Fitting an antibody to a DUF4351 protein

A glutamate on a short loop between helices stands out on this target, a DUF4351 domain-containing protein from Rosistilla oblonga. The starting antibody Fv meets it with a salt bridge and hydrogen bonds.

Target: MPTIAEEWKEEGRQEGRQEGRQEGAMIGQVLAYQQFLGRPTSGEEALLAMESGELRALFQQLDAEFRKLRR

Starting design: VH: EVQLVESGGGLVQPGGSLRLSCAASGFTVSDRSIHWVRQAPGKGLEWVASIRASVGSTYYADSVKGRFTISADTSKNTAYLQMNSLRAEDTAVYYCARQGDSDSGGDFHYWGQGTLVTVSS VL: DIQMTQSPSSLSASVGDRVTITCRASQSSVIGLAWYQQKPGKAPKLLIYSFSNLASGVPSRFSGSRSGTDFTLTISSLQPEDFATYYCQQLGIDLLRTFGQGTKVEIK

Co-folded model of the target and the binder:
Amino acid sequence: MPTIAEEWKEEGRQEGRQEGRQEGAMIGQVLAYQQFLGRPTSGEEALLAMESGELRALFQQLDAEFRKLRR
Amino acid sequence: EVQLVESGGGLVQPGGSLRLSCAASGFTVSDRSIHWVRQAPGKGLEWVASIRASVGSTYYADSVKGRFTISADTSKNTAYLQMNSLRAEDTAVYYCARQGDSDSGGDFHYWGQGTLVTVSS
Amino acid sequence: DIQMTQSPSSLSASVGDRVTITCRASQSSVIGLAWYQQKPGKAPKLLIYSFSNLASGVPSRFSGSRSGTDFTLTISSLQPEDFATYYCQQLGIDLLRTFGQGTKVEIK
Repeated sequence: MPTIAEEWKEEGRQEGRQEGRQEGAMIGQVLAYQQFLGRPTSGEEALLAMESGELRALFQQLDAEFRKLRR
Repeated sequence: EVQLVESGGGLVQPGGSLRLSCAASGFTVSDRSIHWVRQAPGKGLEWVASIRASVGSTYYADSVKGRFTISADTSKNTAYLQMNSLRAEDTAVYYCARQGDSDSGGDFHYWGQGTLVTVSS
Repeated sequence: DIQMTQSPSSLSASVGDRVTITCRASQSSVIGLAWYQQKPGKAPKLLIYSFSNLASGVPSRFSGSRSGTDFTLTISSLQPEDFATYYCQQLGIDLLRTFGQGTKVEIK
């Protein structure tokens, strides 16, 4: 049976993997929106350097702009 | 509680070098982006450099690119600004800063007290 | 780099006045905008982040707005503690940041 410490270590690893997948998916969505909207992009490397809050704020801005173009 | 404490400022001649330290407490320095912002006496604020140590990214203002290097040492929970080839226009109070905890657009919520760098012949 | 042109450079106002301060970005690639208050000898204090969000502990008389590349800080009813210098700060898509030149708000 794992100890409490072993459980905490595994929870940390799972959280890191999930956060990486979520950031990667959001980066892809941001890139797609920038390309569709004809917006400037600094590319994937700059998006990877953003803090999660910055990336989410950018996604929300682009998503709102995209939705305004739809019927 | 999040705190940032700068040190290492002083008087230096043009062309000289100086290293500033930003000691962090209340968070791990590699978990967040750390920024340097300077203010020349009687002047406005100027962003200088940023590091996100967990991904190895660094960014610099054009005015310091090639002369300044930002770094972090997680074991000491400290960020650094190595300043080389110093010029008179680098004279300023240097602050380190960190973004807030909420969804942000690059805001600087936490600031140190600043350390003065004087570049004078 | 994106240039931030802040206006006015200074203003005089009375307690209770409505005050507006404007920043204009030279490019449309701004992805974040913050406003700071600074008093002499002190580090800046964050007021507004992400264009219009009020920072924790900041009074509701402060507000921020955006119209294209124009950004406005408004103080709806100026208080004695609001006499200070104010700065805008942008985040560009390239992760570079710039500040406006500052606006000094003085008591009339």

That glutamate is E51. The helix after it presents E54, A57, L58 and Q61, while A46 and A49 precede it. Binder residues are labelled heavy or light and numbered sequentially along each chain; all others are the target's. Structures and outcomes here come from a prediction model, and real binding may differ. Each variant is compared with the template, the best design so far.

The variant with heavy V55Y, heavy G106Y and light L91I should bind far less tightly than the template. Light L91 lies against E54, heavy G106 grazes it, and heavy V55 brushes L48 and A49. Two new tyrosines may be too bulky, but without a reliable pose the cause stays open.

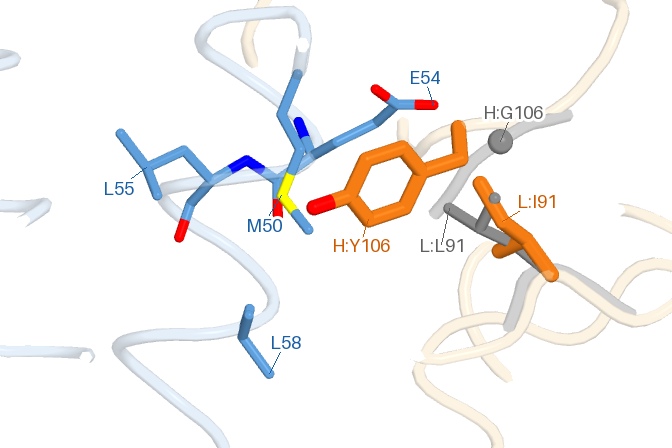
Heavy G106Y and light L91I overlaid on the template's pose near M50, E54 and L58, with old side chains gray, new ones orange and the target blue. Each close-up shows one of several predicted models, with close polar atoms joined by dashes; the description keeps to bonds found in a majority of the models.

For heavy R32K, heavy G106N and light L95V, the predicted call is sharply reduced binding. The mutations alter both the salt bridge from heavy R32 to E51 and light L95's packing on A46, A49 and M50. No convincing complex forms to separate their effects.

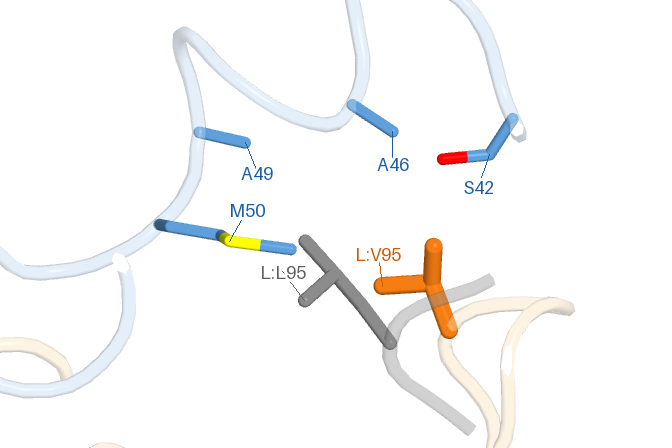
Light L95V overlaid on the template's pose near A46, A49 and M50.

Heavy S57P, light I31T and light I93T against the template: the predicted advantage goes to the template. The proline still touches A49, and light T93 picks up T41 and S42. However, light T31 keeps only L58, losing isoleucine's M50 contact and backbone hydrogen bond to Q61. Heavy D103 also loses its salt bridge to R56.

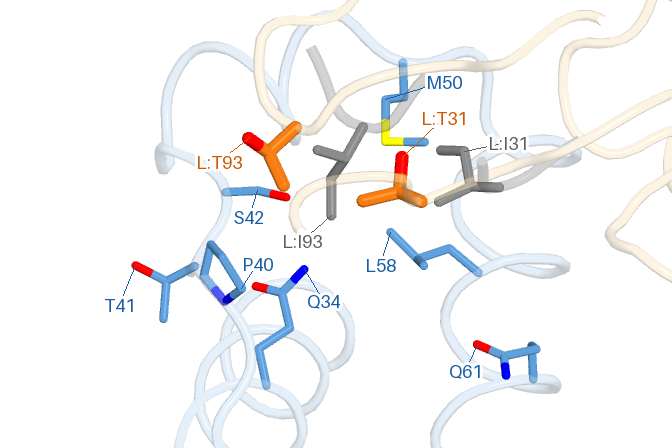
Light I93T and I31T with T41, S42, M50, L58 and Q61.

As I read the prediction, heavy R32K with light V30A is a large loss for binding. The model cannot place this variant with confidence. Light V30 only skims Q61, so suspicion falls on swapping arginine for lysine opposite E51, though that mutation is not isolated.

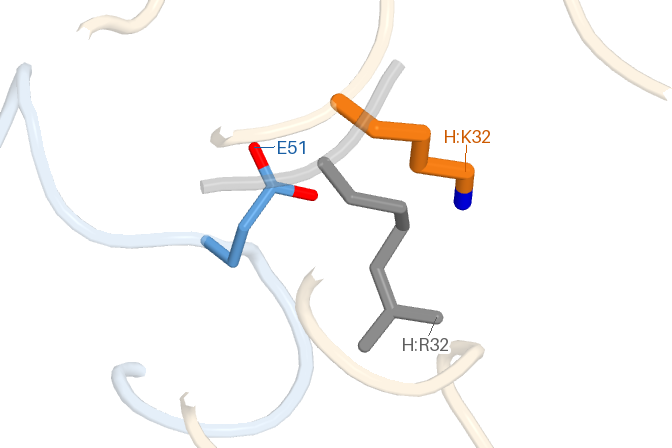
Heavy R32K beside E51.

Heavy S33N, light V30T and light F51L should together weaken binding greatly. In CDR-H1, heavy S33 holds E51 through both backbone and side chain, a close fit that asparagine might spoil. But light F51's ring against Q61 goes too, and there is no dependable pose to consult.

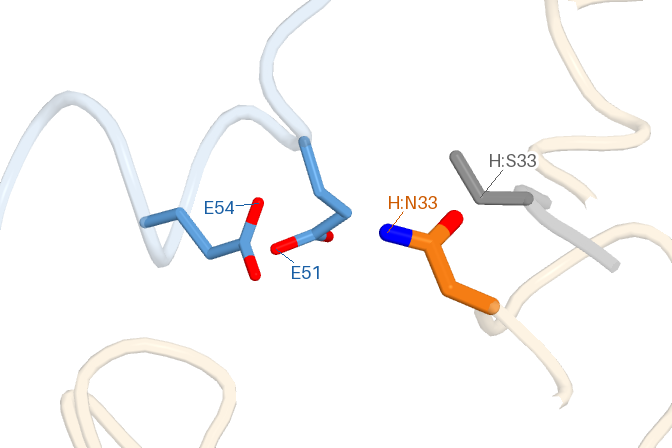
Heavy S33N near E51 and E54.

Heavy R32N alone draws a prediction of much weaker binding. Short, neutral asparagine cannot form a salt bridge with E51, and no clear binding mode remains. This single mutation suggests the charge pair is an anchor.

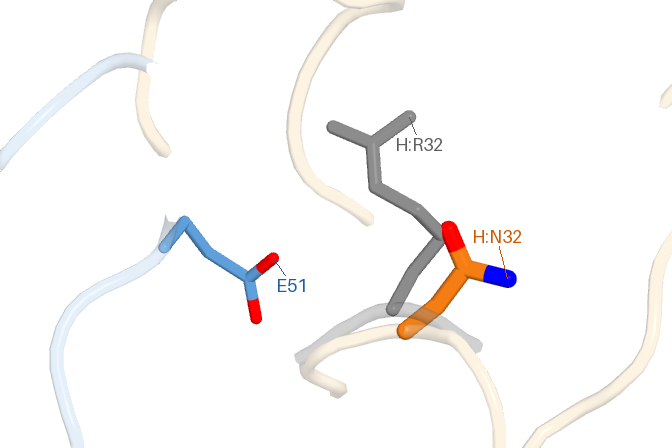
Heavy R32N opposite E51.

Light R97I versus the template: a wide predicted advantage to the template. This CDR-L3 arginine pairs with E54, and isoleucine offers the carboxylate only hydrocarbon. The pose becomes uncertain, pointing to another electrostatic anchor.

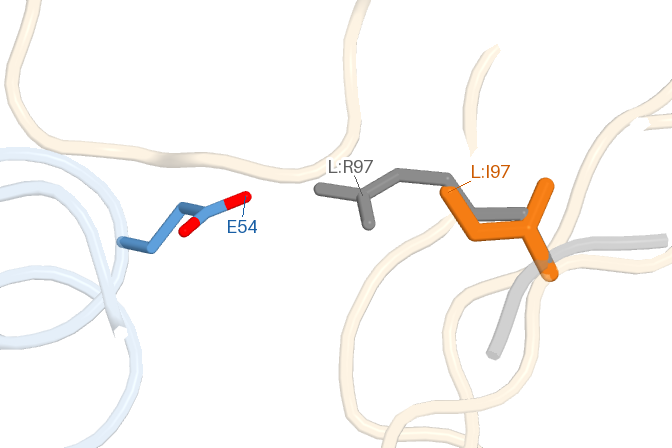
Light R97I overlaid on the template's pose beside E54.

Light L95N is a predicted gain for binding. Leucine packs on A46, A49 and M50, whereas asparagine just brushes them, and nearby light I93 gains contact with P40. A smaller, polar residue may let CDR-L3 settle better, though the contacts don't fully explain it. This variant becomes the template.

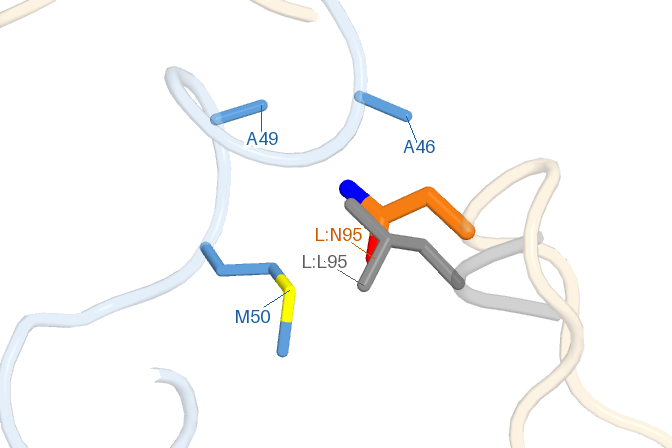
Light L95N with A46, A49 and M50.

The light I93E variant should bind about as well as the template. Glutamate trades packing on P40 and S42 for hydrogen bonds to Q34 and S42, a salt bridge to R39 and contact with L58. Elsewhere, the heavy D103 bridge to R56 and light F51's contact with Q61 disappear, perhaps cancelling the benefit. The template stays.

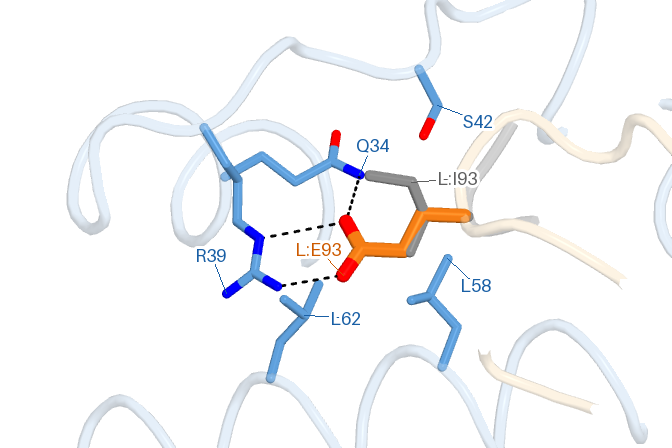
Light I93E near Q34, R39, S42 and L58, with the old binder overlaid on the new pose.

For light S50L, the predicted call is little change. Leucine in CDR-L2 covers A57, which serine hardly reaches, and heavy Q99 adds a hydrogen bond to E51. The extra contact seems to buy little, and the mutation is not kept.

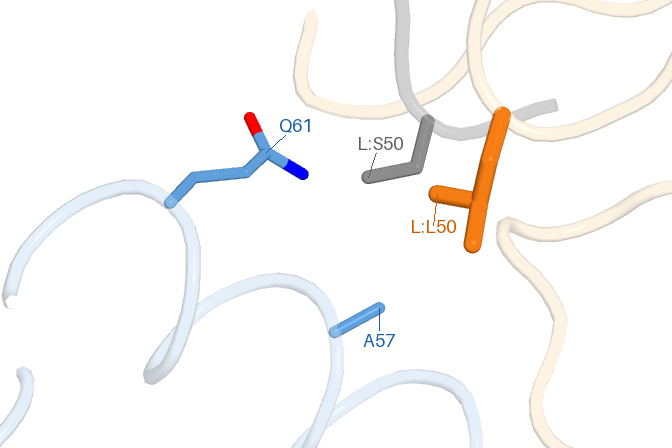
Light S50L near A57 and Q61.

Heavy Q99L and G105P against the template: the predicted advantage goes to the variant. In CDR-H3, leucine gives up glutamine's hydrogen bond to E54 and lies against E51 and E54. Proline rests on E54 and A57, which glycine only skims, and may stiffen the loop. Glutamates have methylene groups that nonpolar residues can cover, which could explain the pair's effect. Both enter the template.

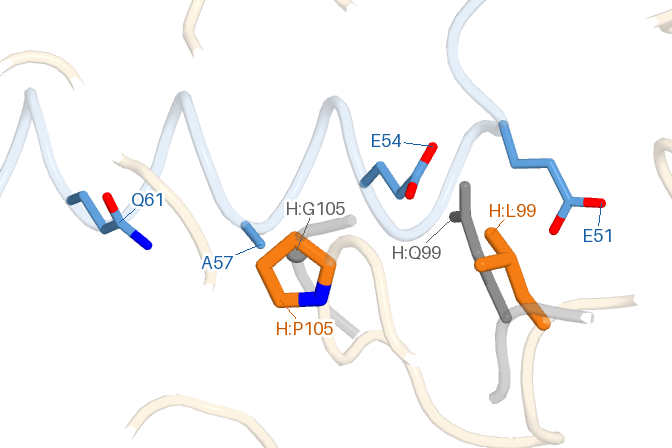
Heavy Q99L and G105P with E51, E54 and A57.

I read heavy R32K, S33D and L99G as a severe predicted loss. All three positions touch E51. Aspartate brings a like charge toward it and glycine strips away the leucine's packing, plausible liabilities that cannot be checked without a trustworthy pose.

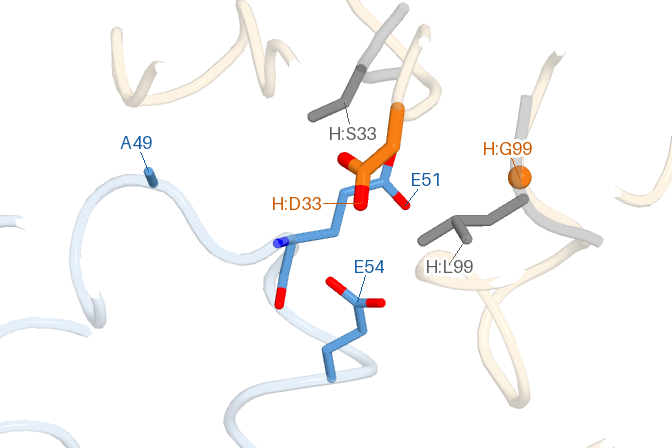
Heavy S33D and L99G overlaid on the template's pose near E51 and E54.

The variant with heavy R52K and light N95K should bind far less tightly. Heavy R52, in CDR-H2, forms a salt bridge with E23 and hydrogen bonds to S52 and the backbone of L48 and M50. Lysine can hardly span that network, while the other lysine may crowd A46, A49 and M50. The complex is left unresolved.

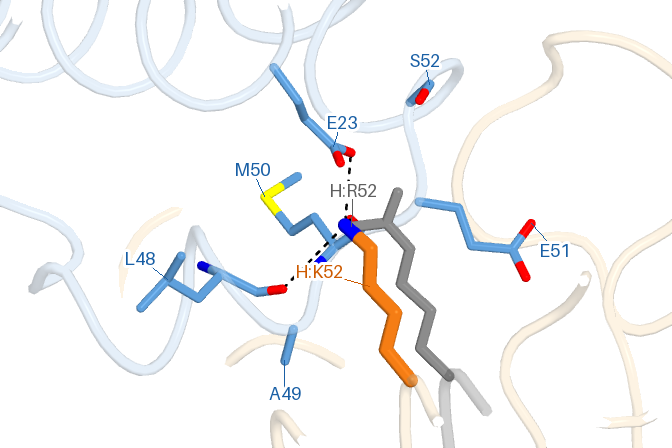
Heavy R52K with E23, L48, M50 and S52.

Taken alone, heavy R52L is predicted to reduce binding drastically. Leucine supplies neither the charge for E23 nor donors for the backbone carbonyls, and the model finds no firm placement. Arginine's branched, polar tip appears important here.

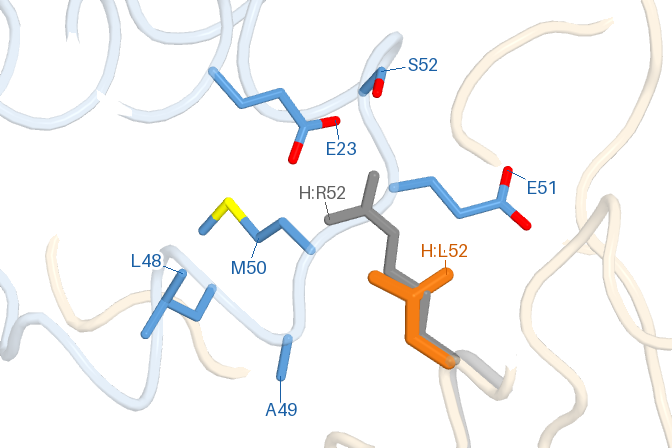
Heavy R52L overlaid on the template's pose near E23, L48, M50 and S52.

Heavy R32K, heavy Y59I and light R97K versus the template: the prediction strongly favors the template. Yet both lysines keep their salt bridges, to E51 and E54, and isoleucine touches E45, A46 and A49 just as tyrosine does. The contacts do not explain the drop; matching charge and partners may not be enough.

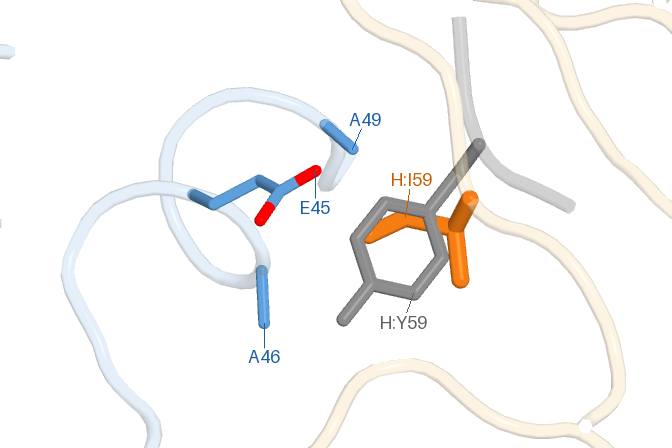
Heavy Y59I against E45, A46 and A49.

Heavy S104T with G106W amounts to a large predicted loss. Tryptophan spreads over E54, A57 and L58 and bonds to E54's backbone, replacing glycine's own backbone hydrogen bond. Threonine loses serine's faint touch on E54, and heavy D103 parts from G53 and R56. Every variant replacing heavy G106 fares badly, hinting that the loop needs glycine's flexibility, but none changes it alone.

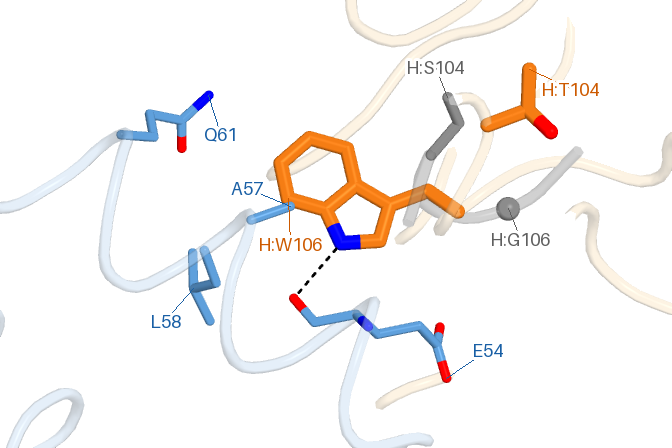
Heavy G106W and S104T near E54, A57 and L58.

The variant with heavy D107A, light I31V and light I93P should bind more tightly than the template. Light V31 packs on A57 as well as L58, and the backbone bond to Q61 passes to light V30. Light P93 keeps the backbone bond to S42 while shifting from P40 to L58. Heavy 107 makes no lasting contact either way, though removing an acid may suit this acidic site. The gain comes despite losing the heavy D103 bridge to R56, and all three are carried forward.

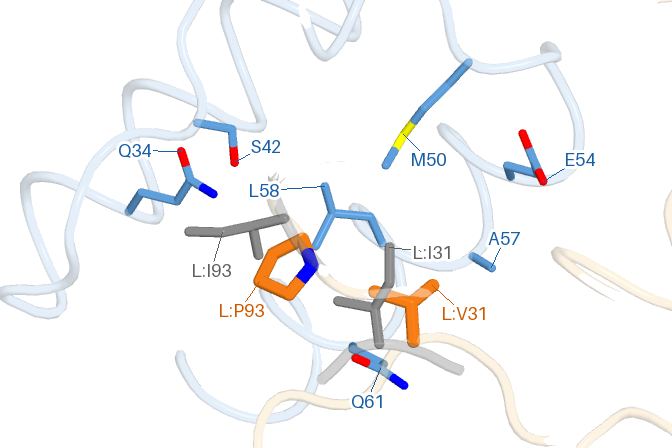
Light I93P and I31V with S42, A57, L58 and Q61.

For heavy Y59S, heavy L99K and light N95I, the predicted call is greatly reduced binding. Serine gives up most of tyrosine's cover of E45, A46 and A49, and lysine touches E54 but not E51. Isoleucine reaches L47, M50 and L58, but loses the hydrogen bond asparagine now makes to A46's backbone. Heavy S33's side-chain bond to E51 also breaks, so several causes are possible.

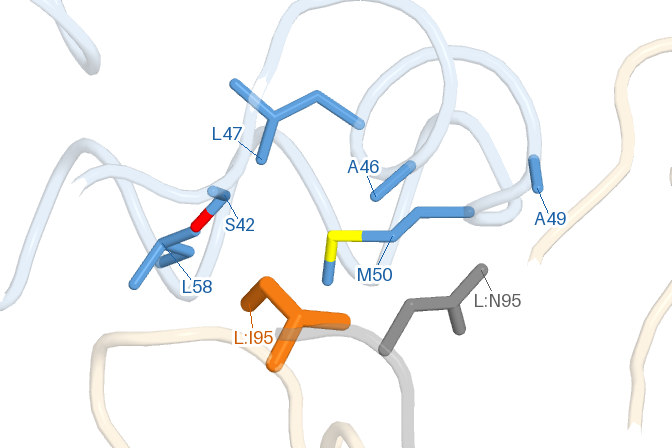
Light N95I near A46, L47, M50 and L58.

The best design carries heavy Q99L, G105P and D107A with light I31V, I93P and L95N. It is predicted to bind far better than the start, with a confidently modelled interface.

Final design: VH: EVQLVESGGGLVQPGGSLRLSCAASGFTVSDRSIHWVRQAPGKGLEWVASIRASVGSTYYADSVKGRFTISADTSKNTAYLQMNSLRAEDTAVYYCARLGDSDSPGAFHYWGQGTLVTVSS VL: DIQMTQSPSSLSASVGDRVTITCRASQSSVVGLAWYQQKPGKAPKLLIYSFSNLASGVPSRFSGSRSGTDFTLTISSLQPEDFATYYCQQLGPDNLRTFGQGTKVEIK

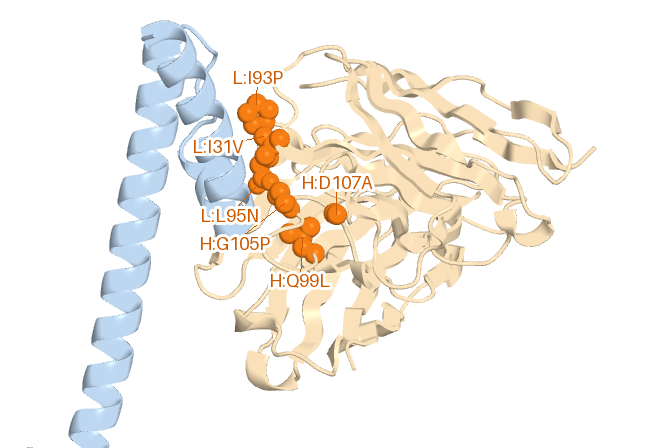
The final complex, with the target pale blue, the binder pale orange and changed side chains as orange spheres.

The predictions favor three arginines facing the target's glutamates: heavy R32 at E51, heavy R52 at E23 and the nearby backbone, and light R97 at E54. Around them, they favor serine at heavy 33, tyrosine at heavy 59 and asparagine at light 95. Compact nonpolar residues suit the surface from E51 to L58, as with heavy L99 and P105 and light V31 and P93, though these arrive in groups. They argue against neutralizing the arginines and, less directly, against lysine stand-ins or enlarging heavy G106. Extra contacts alone do not promise better predicted binding.